User: The target is an SMI1/KNR4 family protein from Enterococcus, possibly a single domain of it, and the binder is a 64-residue minibinder.

Target sequence: MRNGMLELTDRVGLDYYFVSLSTEKDSLVIRSLNNYCKPIDKAVKLAEIEELTFGAEGELDFICFDYEEEHYHFIDYGNHLMPFLSDILRPLSVSY

Starting binder: NKSEEEIEEFLKNLRNYLLRMAARQIIKIAREFGLSDEEVNFLMAYARKRIEEIMEEVAKELLQ

The predicted pose of the binder on its target:
């Protein structure tokens, strides 16, 4: 389980969420860290992730993907989120 | 002349841009100075509130 920042773009627009990330069998579970953050509670099925990208913008590493018409963009602010997510998600991109 | 729909789309895009820029700066500061989860959350909440205030002012000027 790891904490992070999620930039999520949906039909309404873009916003930032502070999240706790964990895994459950075939899903990445995304939940808000506490009661004063913007709320979020999502279970992303790993097999349904599309457009998975690992990259960098300047000095900031990121991982992003599309899921059910929403764009997920995860950001590491010095808390080692990227290694955690890479271990979960990189196996999904091996078939390329 | 720009329609109200065009102005509202501009305002949405401007809000998203300001949020993204603020987030990038806060993340850079957080990494450089080793900020805690609570400090990052506070900065981001403050930035969001200030951006909403700015967006209200810009909307008044553009939609009047």
């Amino acid at each position: 389980m790891r904490n992070g920042m999620l930039e999520l773009t949906d039909r309404v627009g873009l916003d930032y969420y502070f999240v706790s990330l964990s895994t459950e069998k075939d899903s990445l579970v995304i939940r808000s860290l506490n009661n004063y953050c913007k709320p979020i509670d999502k279970a992303v099925k790993l097999a349904e992730i599309e457009e998975l990208t690992f990259g960098a913008e300047g000095e900031l590493d990121f991982i992003c993907f599309d899921y059910e018409e929403e764009h997920y963009h995860f950001i590491d602010y010095g808390n080692h989120l990227m290694p955690f997510l890479s271990d979960i998600l990189r196996p999904l991109s091996v078939s390329y | 002349n720009k329609s109200e729909e065009e102005i509202e789309e501009f305002l949405k895009n401007l809000r998203n841009y300001l949020l993204r820029m603020a987030a990038r700066q806060i993340i850079k500061i957080a990494r450089e100075f080793g900020l805690s989860d609570e400090e990052v959350n506070f900065l981001m909440a403050y930035a969001r509130k200030r951006i909403e205030e700015i967006m209200e002012e810009v909307a008044k000027e553009l939609l009047q």

What is the site like?

Reply: It lies mostly on strands, where the target's M5, L14, Y16, F18, L60 and I75 form a largely nonpolar surface along with Y77 from a loop. The target's acidic E7, D15, E57 and E59 lie there too, and the binder meets the site with two helices. All structures and binding outcomes here come from computation, not experiment.

User: What does I to L at position 27 of the binder do?

Reply: It ranks better than the start and becomes the current lead. Both side chains reach from the first helix to the target's M5, L60, I75 and Y77, so leucine's shape may simply fit this nonpolar patch better. Nearby, the binder's R24 adds a salt bridge to the target's E7.

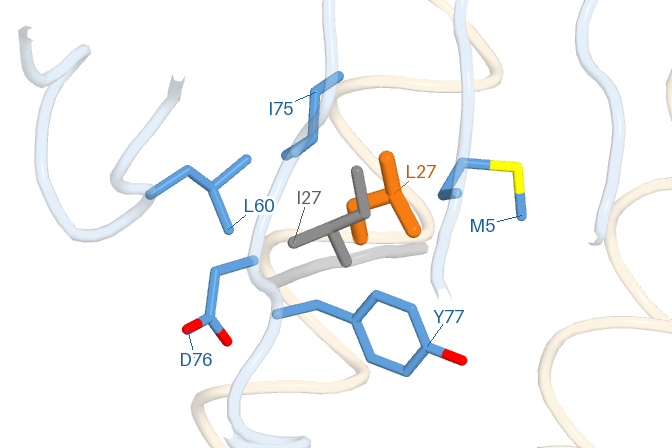
I to L at position 27 beside the target's M5, L60, I75 and Y77, with the old side chain gray, the new one orange and target residues blue. Only one of the repeated predictions is pictured each time, with dashes for its possible hydrogen bonds; the text counts only contacts that most of the models share.

User: How about L to I at position 19, R to Q at 24 and N to D at 41?

Reply: This variant ranks far worse, with no reliable placement on the target. In the current lead, position 19 touches the target's L14, D15 and Y16, position 24 pairs with its E7 and E57, and position 41, in the second helix, meets its F18. Removing a positive charge and adding a negative one may suit this acidic site poorly.

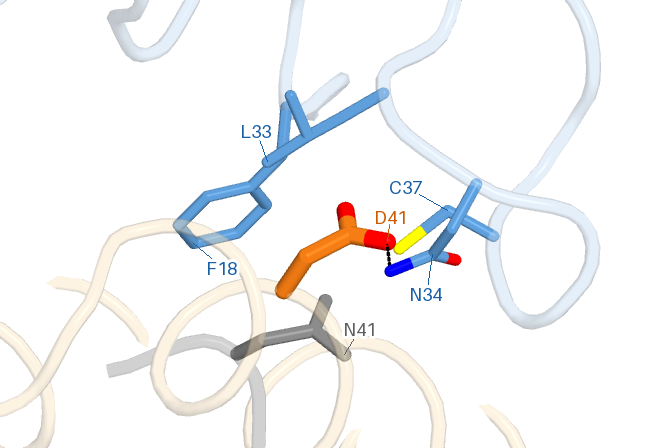
N to D at position 41, with the target's F18, L33, N34 and C37.

User: And K to V at position 28, E to R at 32 and M to V at 44?

Reply: Together they are predicted to improve binding, and the current lead takes all three. The valines preserve nonpolar contacts, 28 with the target's L60 and 44, from the second helix, with its M5 and Y16. Position 32, previously without a lasting partner, forms a salt bridge with the target's E59. That charge reversal plausibly helps, though no substitution is tested alone.

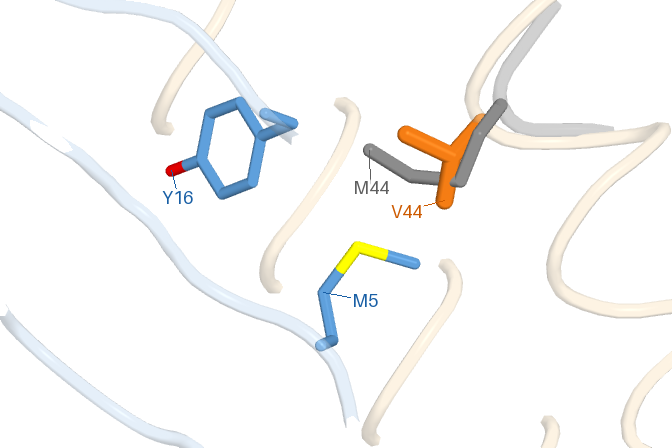
M to V at position 44, with the target's M5 and Y16.

User: What about N to A at position 16, R to K at 31 and D to E at 37?

Reply: The set is a predicted gain and becomes the current lead. Position 16 still only brushes the target's L14, and lysine at 31 keeps the hydrogen bond to its E59 backbone. In the second helix, the longer glutamate lies against the target's N3, retaining that hydrogen bond but dropping the one to Y77. These small shifts don't clearly explain the gain.

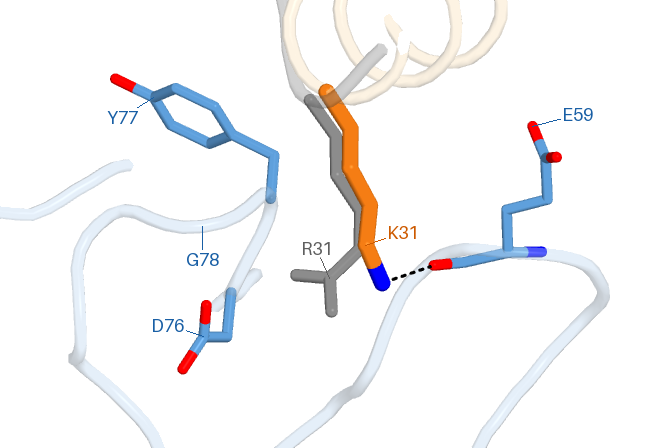
R to K at position 31, with the target's E59, D76, Y77 and G78.

User: What happens with N to V at position 41?

Reply: It ranks about the same, so the current lead stays. Valine still meets the target's F18 but loses its Y36, suggesting that the asparagine's polar group is dispensable.

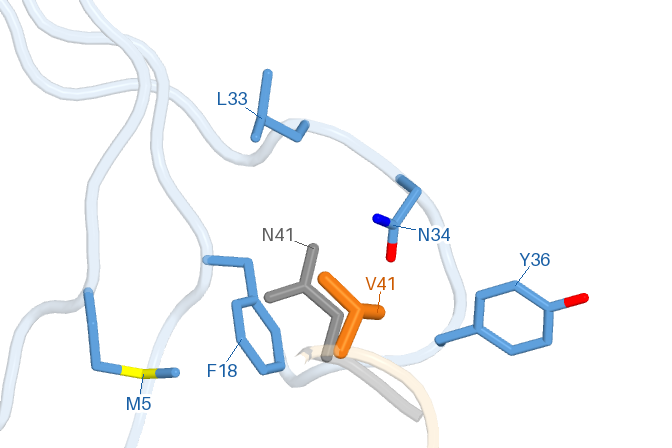
N to V at position 41, with the target's F18, N34 and Y36.

User: And F to A at position 10, K to R at 12 and E to D at 37?

Reply: This combination is expected to hurt and is dropped. Position 10 stays out of the interface, while arginine at 12 loses lysine's hydrogen bond to the target's R11 backbone. Aspartate at 37 recovers the bond to the target's Y77, but the binder's V44 and A45 leave its F18. Those lost contacts may outweigh the new ones.

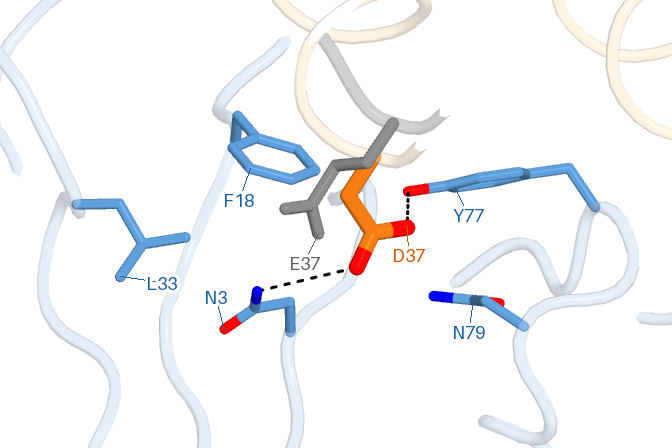
E to D at position 37, with the target's N3, F18 and Y77.

User: How do L to F at position 19, R to N at 20 and A to N at 23 fare?

Reply: They bring a large predicted loss. On the first helix, position 19 still meets the target's L14 and Y16, and 23 still meets Y16. Asparagine at 20, however, is short and neutral and gives up the salt bridge to the target's E7, a plausible contributor.

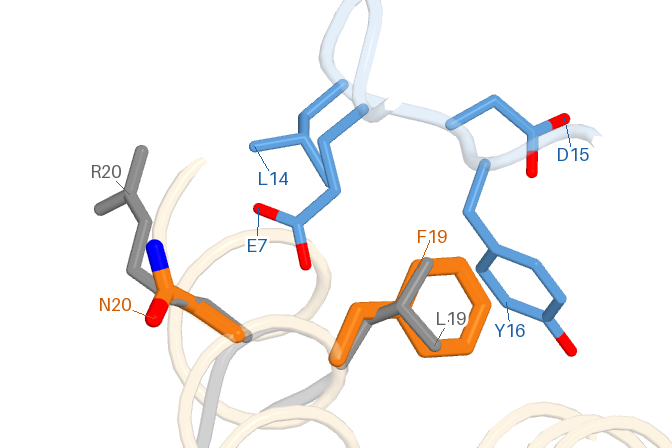
L to F at position 19 and R to N at 20, with the target's E7, L14 and Y16.

User: What about A to M at position 23, L to W at 27 and A to Y at 30?

Reply: The variant ranks far worse, and its binding arrangement is too uncertain to read. In the current lead, the alanines at 23 and 30 rest against the target's Y16 and Y77, with the leucine between them. Enlarging all three probably crowds this face of the helix.

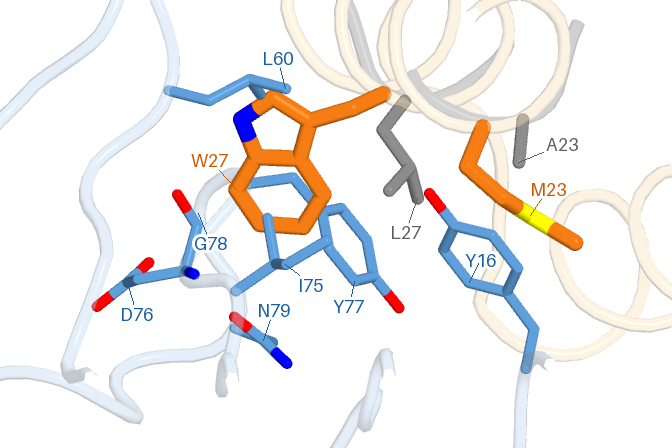
L to W at position 27 and A to M at 23, laid onto the earlier design's pose, with the target's Y16, L60, I75 and Y77.

User: And A to L at position 16, R to K at 24 and V to F at 44?

Reply: They are predicted to impair binding greatly. Leucine makes fuller contact with the target's L14, and phenylalanine trades its F18 for M5 and Y16. Lysine, though positive, loses the salt bridges to the target's E7 and E57, and the binder's K12 and R15 lose their polar links. Arginine's reach may matter at 24, although the substitutions can't be separated.

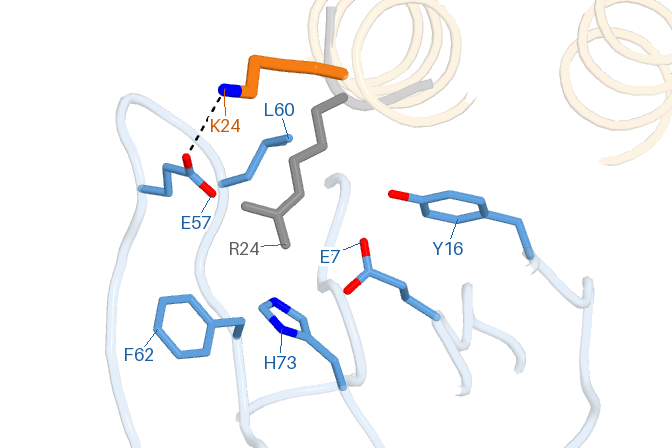
R to K at position 24, with the target's E7, E57, L60 and F62.

User: What does R to Q at position 24 do alone?

Reply: It ranks far worse. Arginine bridges the target's E7 and E57 and leans on its F62, whereas glutamine only grazes E57, L60 and I75. A long, positive side chain able to span both carboxylates appears important.

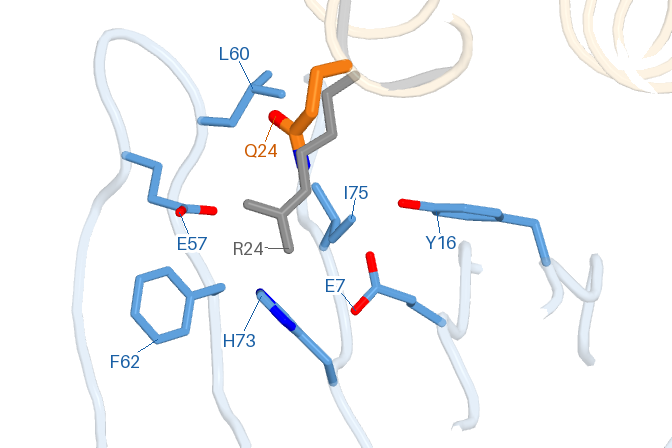
R to Q at position 24, with the target's E7, E57, L60 and F62.

User: And R to N at position 20 alone?

Reply: That is expected to hurt badly. Asparagine hydrogen-bonds to the target's E7 and Y16, but the salt bridge to E7 disappears. Neutral hydrogen bonds seem a poor replacement for the charge pair.

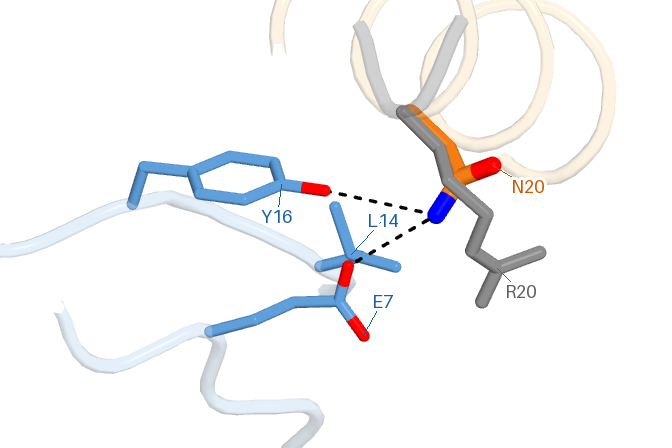
R to N at position 20, with the target's E7, L14 and Y16.

User: How about K to Q at position 12, K to Q at 31 and R to Y at 48?

Reply: The result is a large predicted loss, with no dependable model of the complex. In the current lead, the lysines bond to the target's backbone at R11 and E59. The second helix's R48 pairs with the target's D15, despite sitting near its positive K38. Stripping three positive charges may weaken attraction to the acidic site.

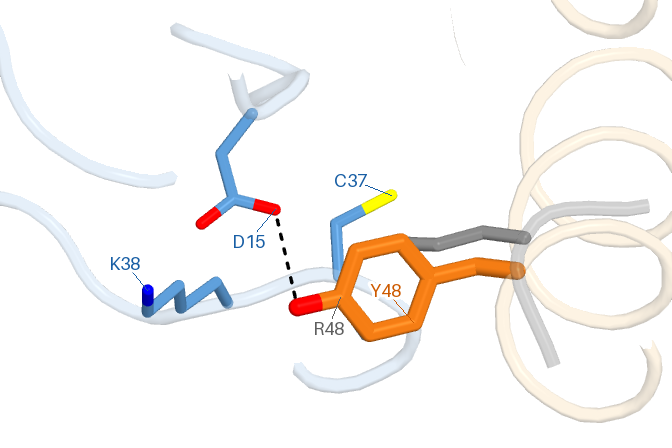
R to Y at position 48, with the target's D15, C37 and K38.

User: And R to L at position 15, R to F at 24 and A to F at 45?

Reply: This variant ranks far worse. Leucine at 15 loses the salt bridge to the target's D15 and the hydrogen bond to its L14 backbone. Phenylalanine at 24 touches the target's E57 and L60 without charge pairing, and the one at 45 keeps its Y36 but loses F18. Nonpolar side chains apparently cannot stand in for these arginines.

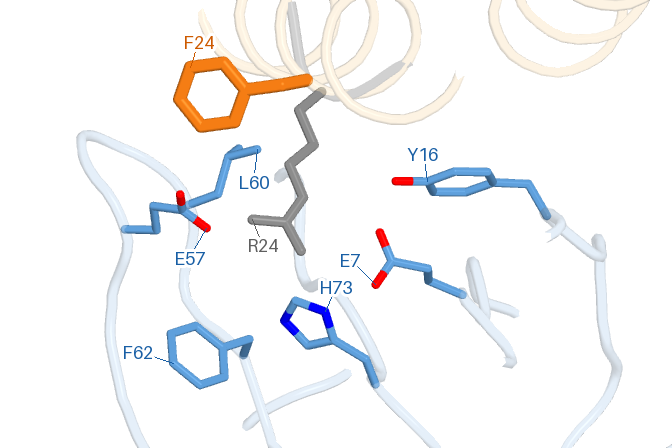
R to F at position 24, with the target's E7, E57, L60 and F62.

User: What about A to I at position 30?

Reply: It is predicted to impair binding severely. Both residues touch the target's Y77, but with isoleucine the binder's K12, R24 and E37 lose contacts elsewhere. The extra bulk may nudge the helices out of position.

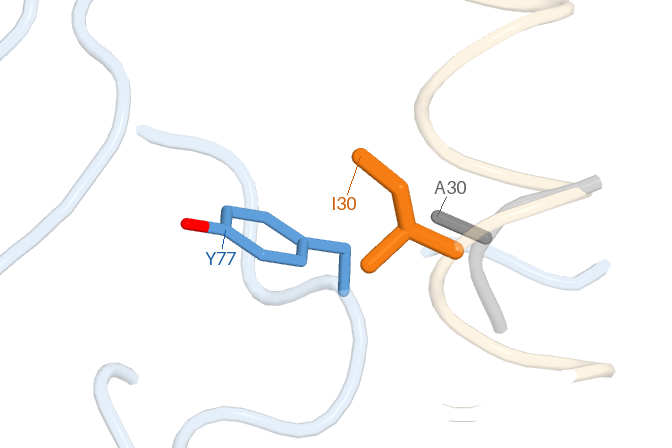
A to I at position 30, with the target's Y77.

User: And L to A at position 19, A to Q at 23 and V to T at 40?

Reply: They rank far worse, and the binder settles differently on the target. Position 19 leaves the target's L14 and Y16, 23 leaves Y16, and 40, on the second helix, leaves Y77. Shrinking one nonpolar side chain and making the others polar may undermine the original fit.

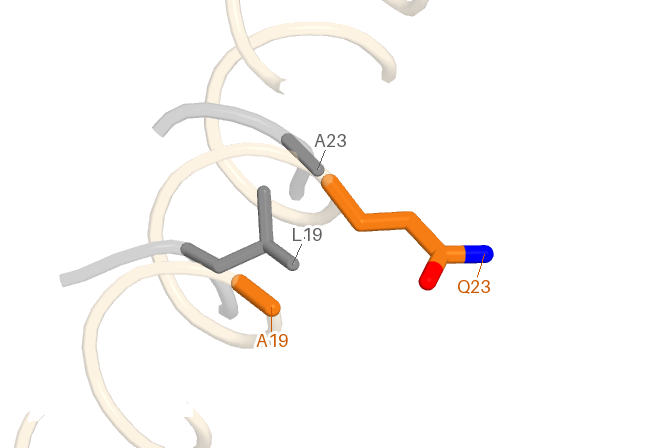
L to A at position 19 and A to Q at 23, with the old binder laid onto the new pose and no target residue near enough to draw.

User: How do L to Y at position 27, E to L at 37 and N to S at 41 compare?

Reply: They are expected to hurt considerably. Tyrosine keeps leucine's partners and adds the target's Y16, while serine adds a hydrogen bond to its N34. However, position 37 loses its hydrogen bond to the target's N3, and the binder's R24 loses the bridge to E7. The larger ring may disturb that neighboring charge pair.

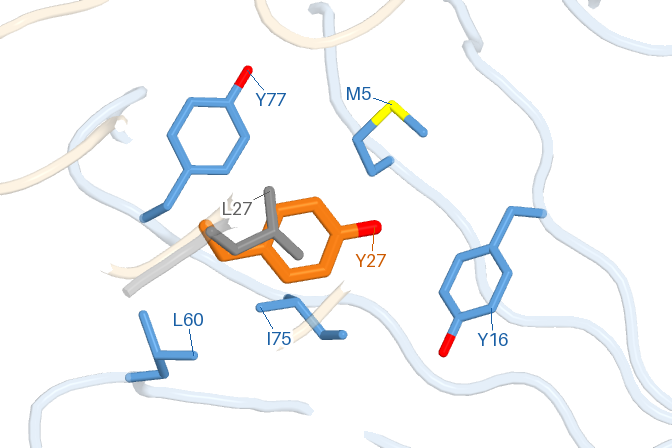
L to Y at position 27, with the target's M5, Y16, L60, I75 and Y77.

User: What does S to T at position 3 do?

Reply: The ranking is essentially unchanged, and the current lead stays. Neither residue engages the target from this loop.

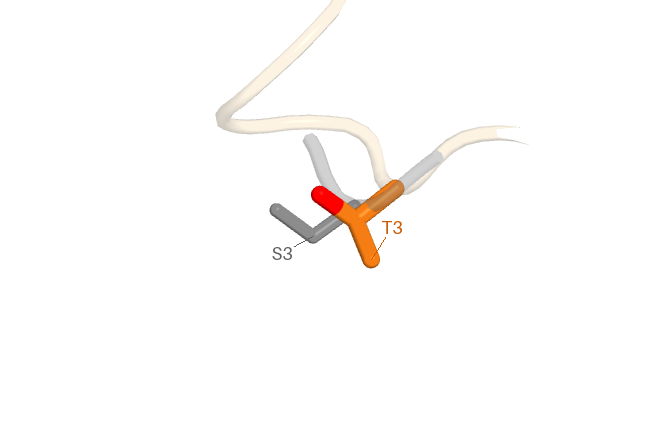
S to T at position 3, with no target residue near enough to draw.

User: And F to A at position 10 alone?

Reply: It ranks about level and is not kept. Neither side chain makes lasting contact with the target. This suggests that the earlier predicted loss involving this substitution came from the changes at 12 or 37.

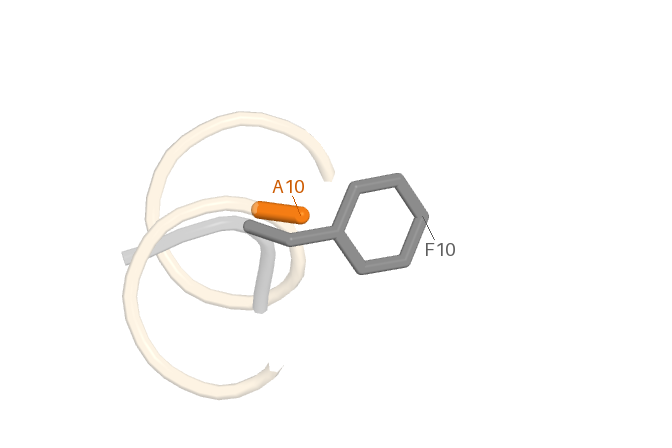
F to A at position 10, with no target residue near enough to draw.

User: Which design comes out best overall?

Reply: The current lead does, carrying the binder's A16, L27, V28, K31, R32, E37 and V44. It ranks far better than the start, and its predicted interface is confident.

Final binder: NKSEEEIEEFLKNLRAYLLRMAARQILVIAKRFGLSEEEVNFLVAYARKRIEEIMEEVAKELLQ

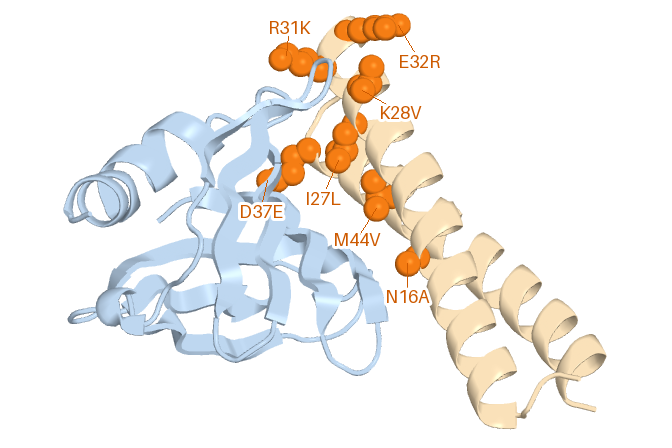
The final complex, with the target pale blue, the binder pale orange and side chains that differ from the start as orange spheres.

User: So what does this target want from a binder?

Reply: The predictions favor a compact nonpolar center flanked by positive charges. Single substitutions support arginine at binder positions 20 and 24, facing the target's E7 and E57, leucine at 27 against its M5, L60, I75 and Y77, and a small alanine at 30.

With less direct evidence, they favor the binder's R15 and R48 at the target's D15, R32 at its E59, K12 and K31 bonded to its backbone, and E37 at its N3. The binder's L19, A23, V28, V40, V44 and A45 supply small or medium nonpolar side chains. Position 41 accepts asparagine or valine, and 3 and 10 tolerate the changes tried.

The predictions disfavor neutralizing the arginines at 20 and 24, adding bulk at 30 and, more tentatively, placing large rings at 27 or polar side chains at 23.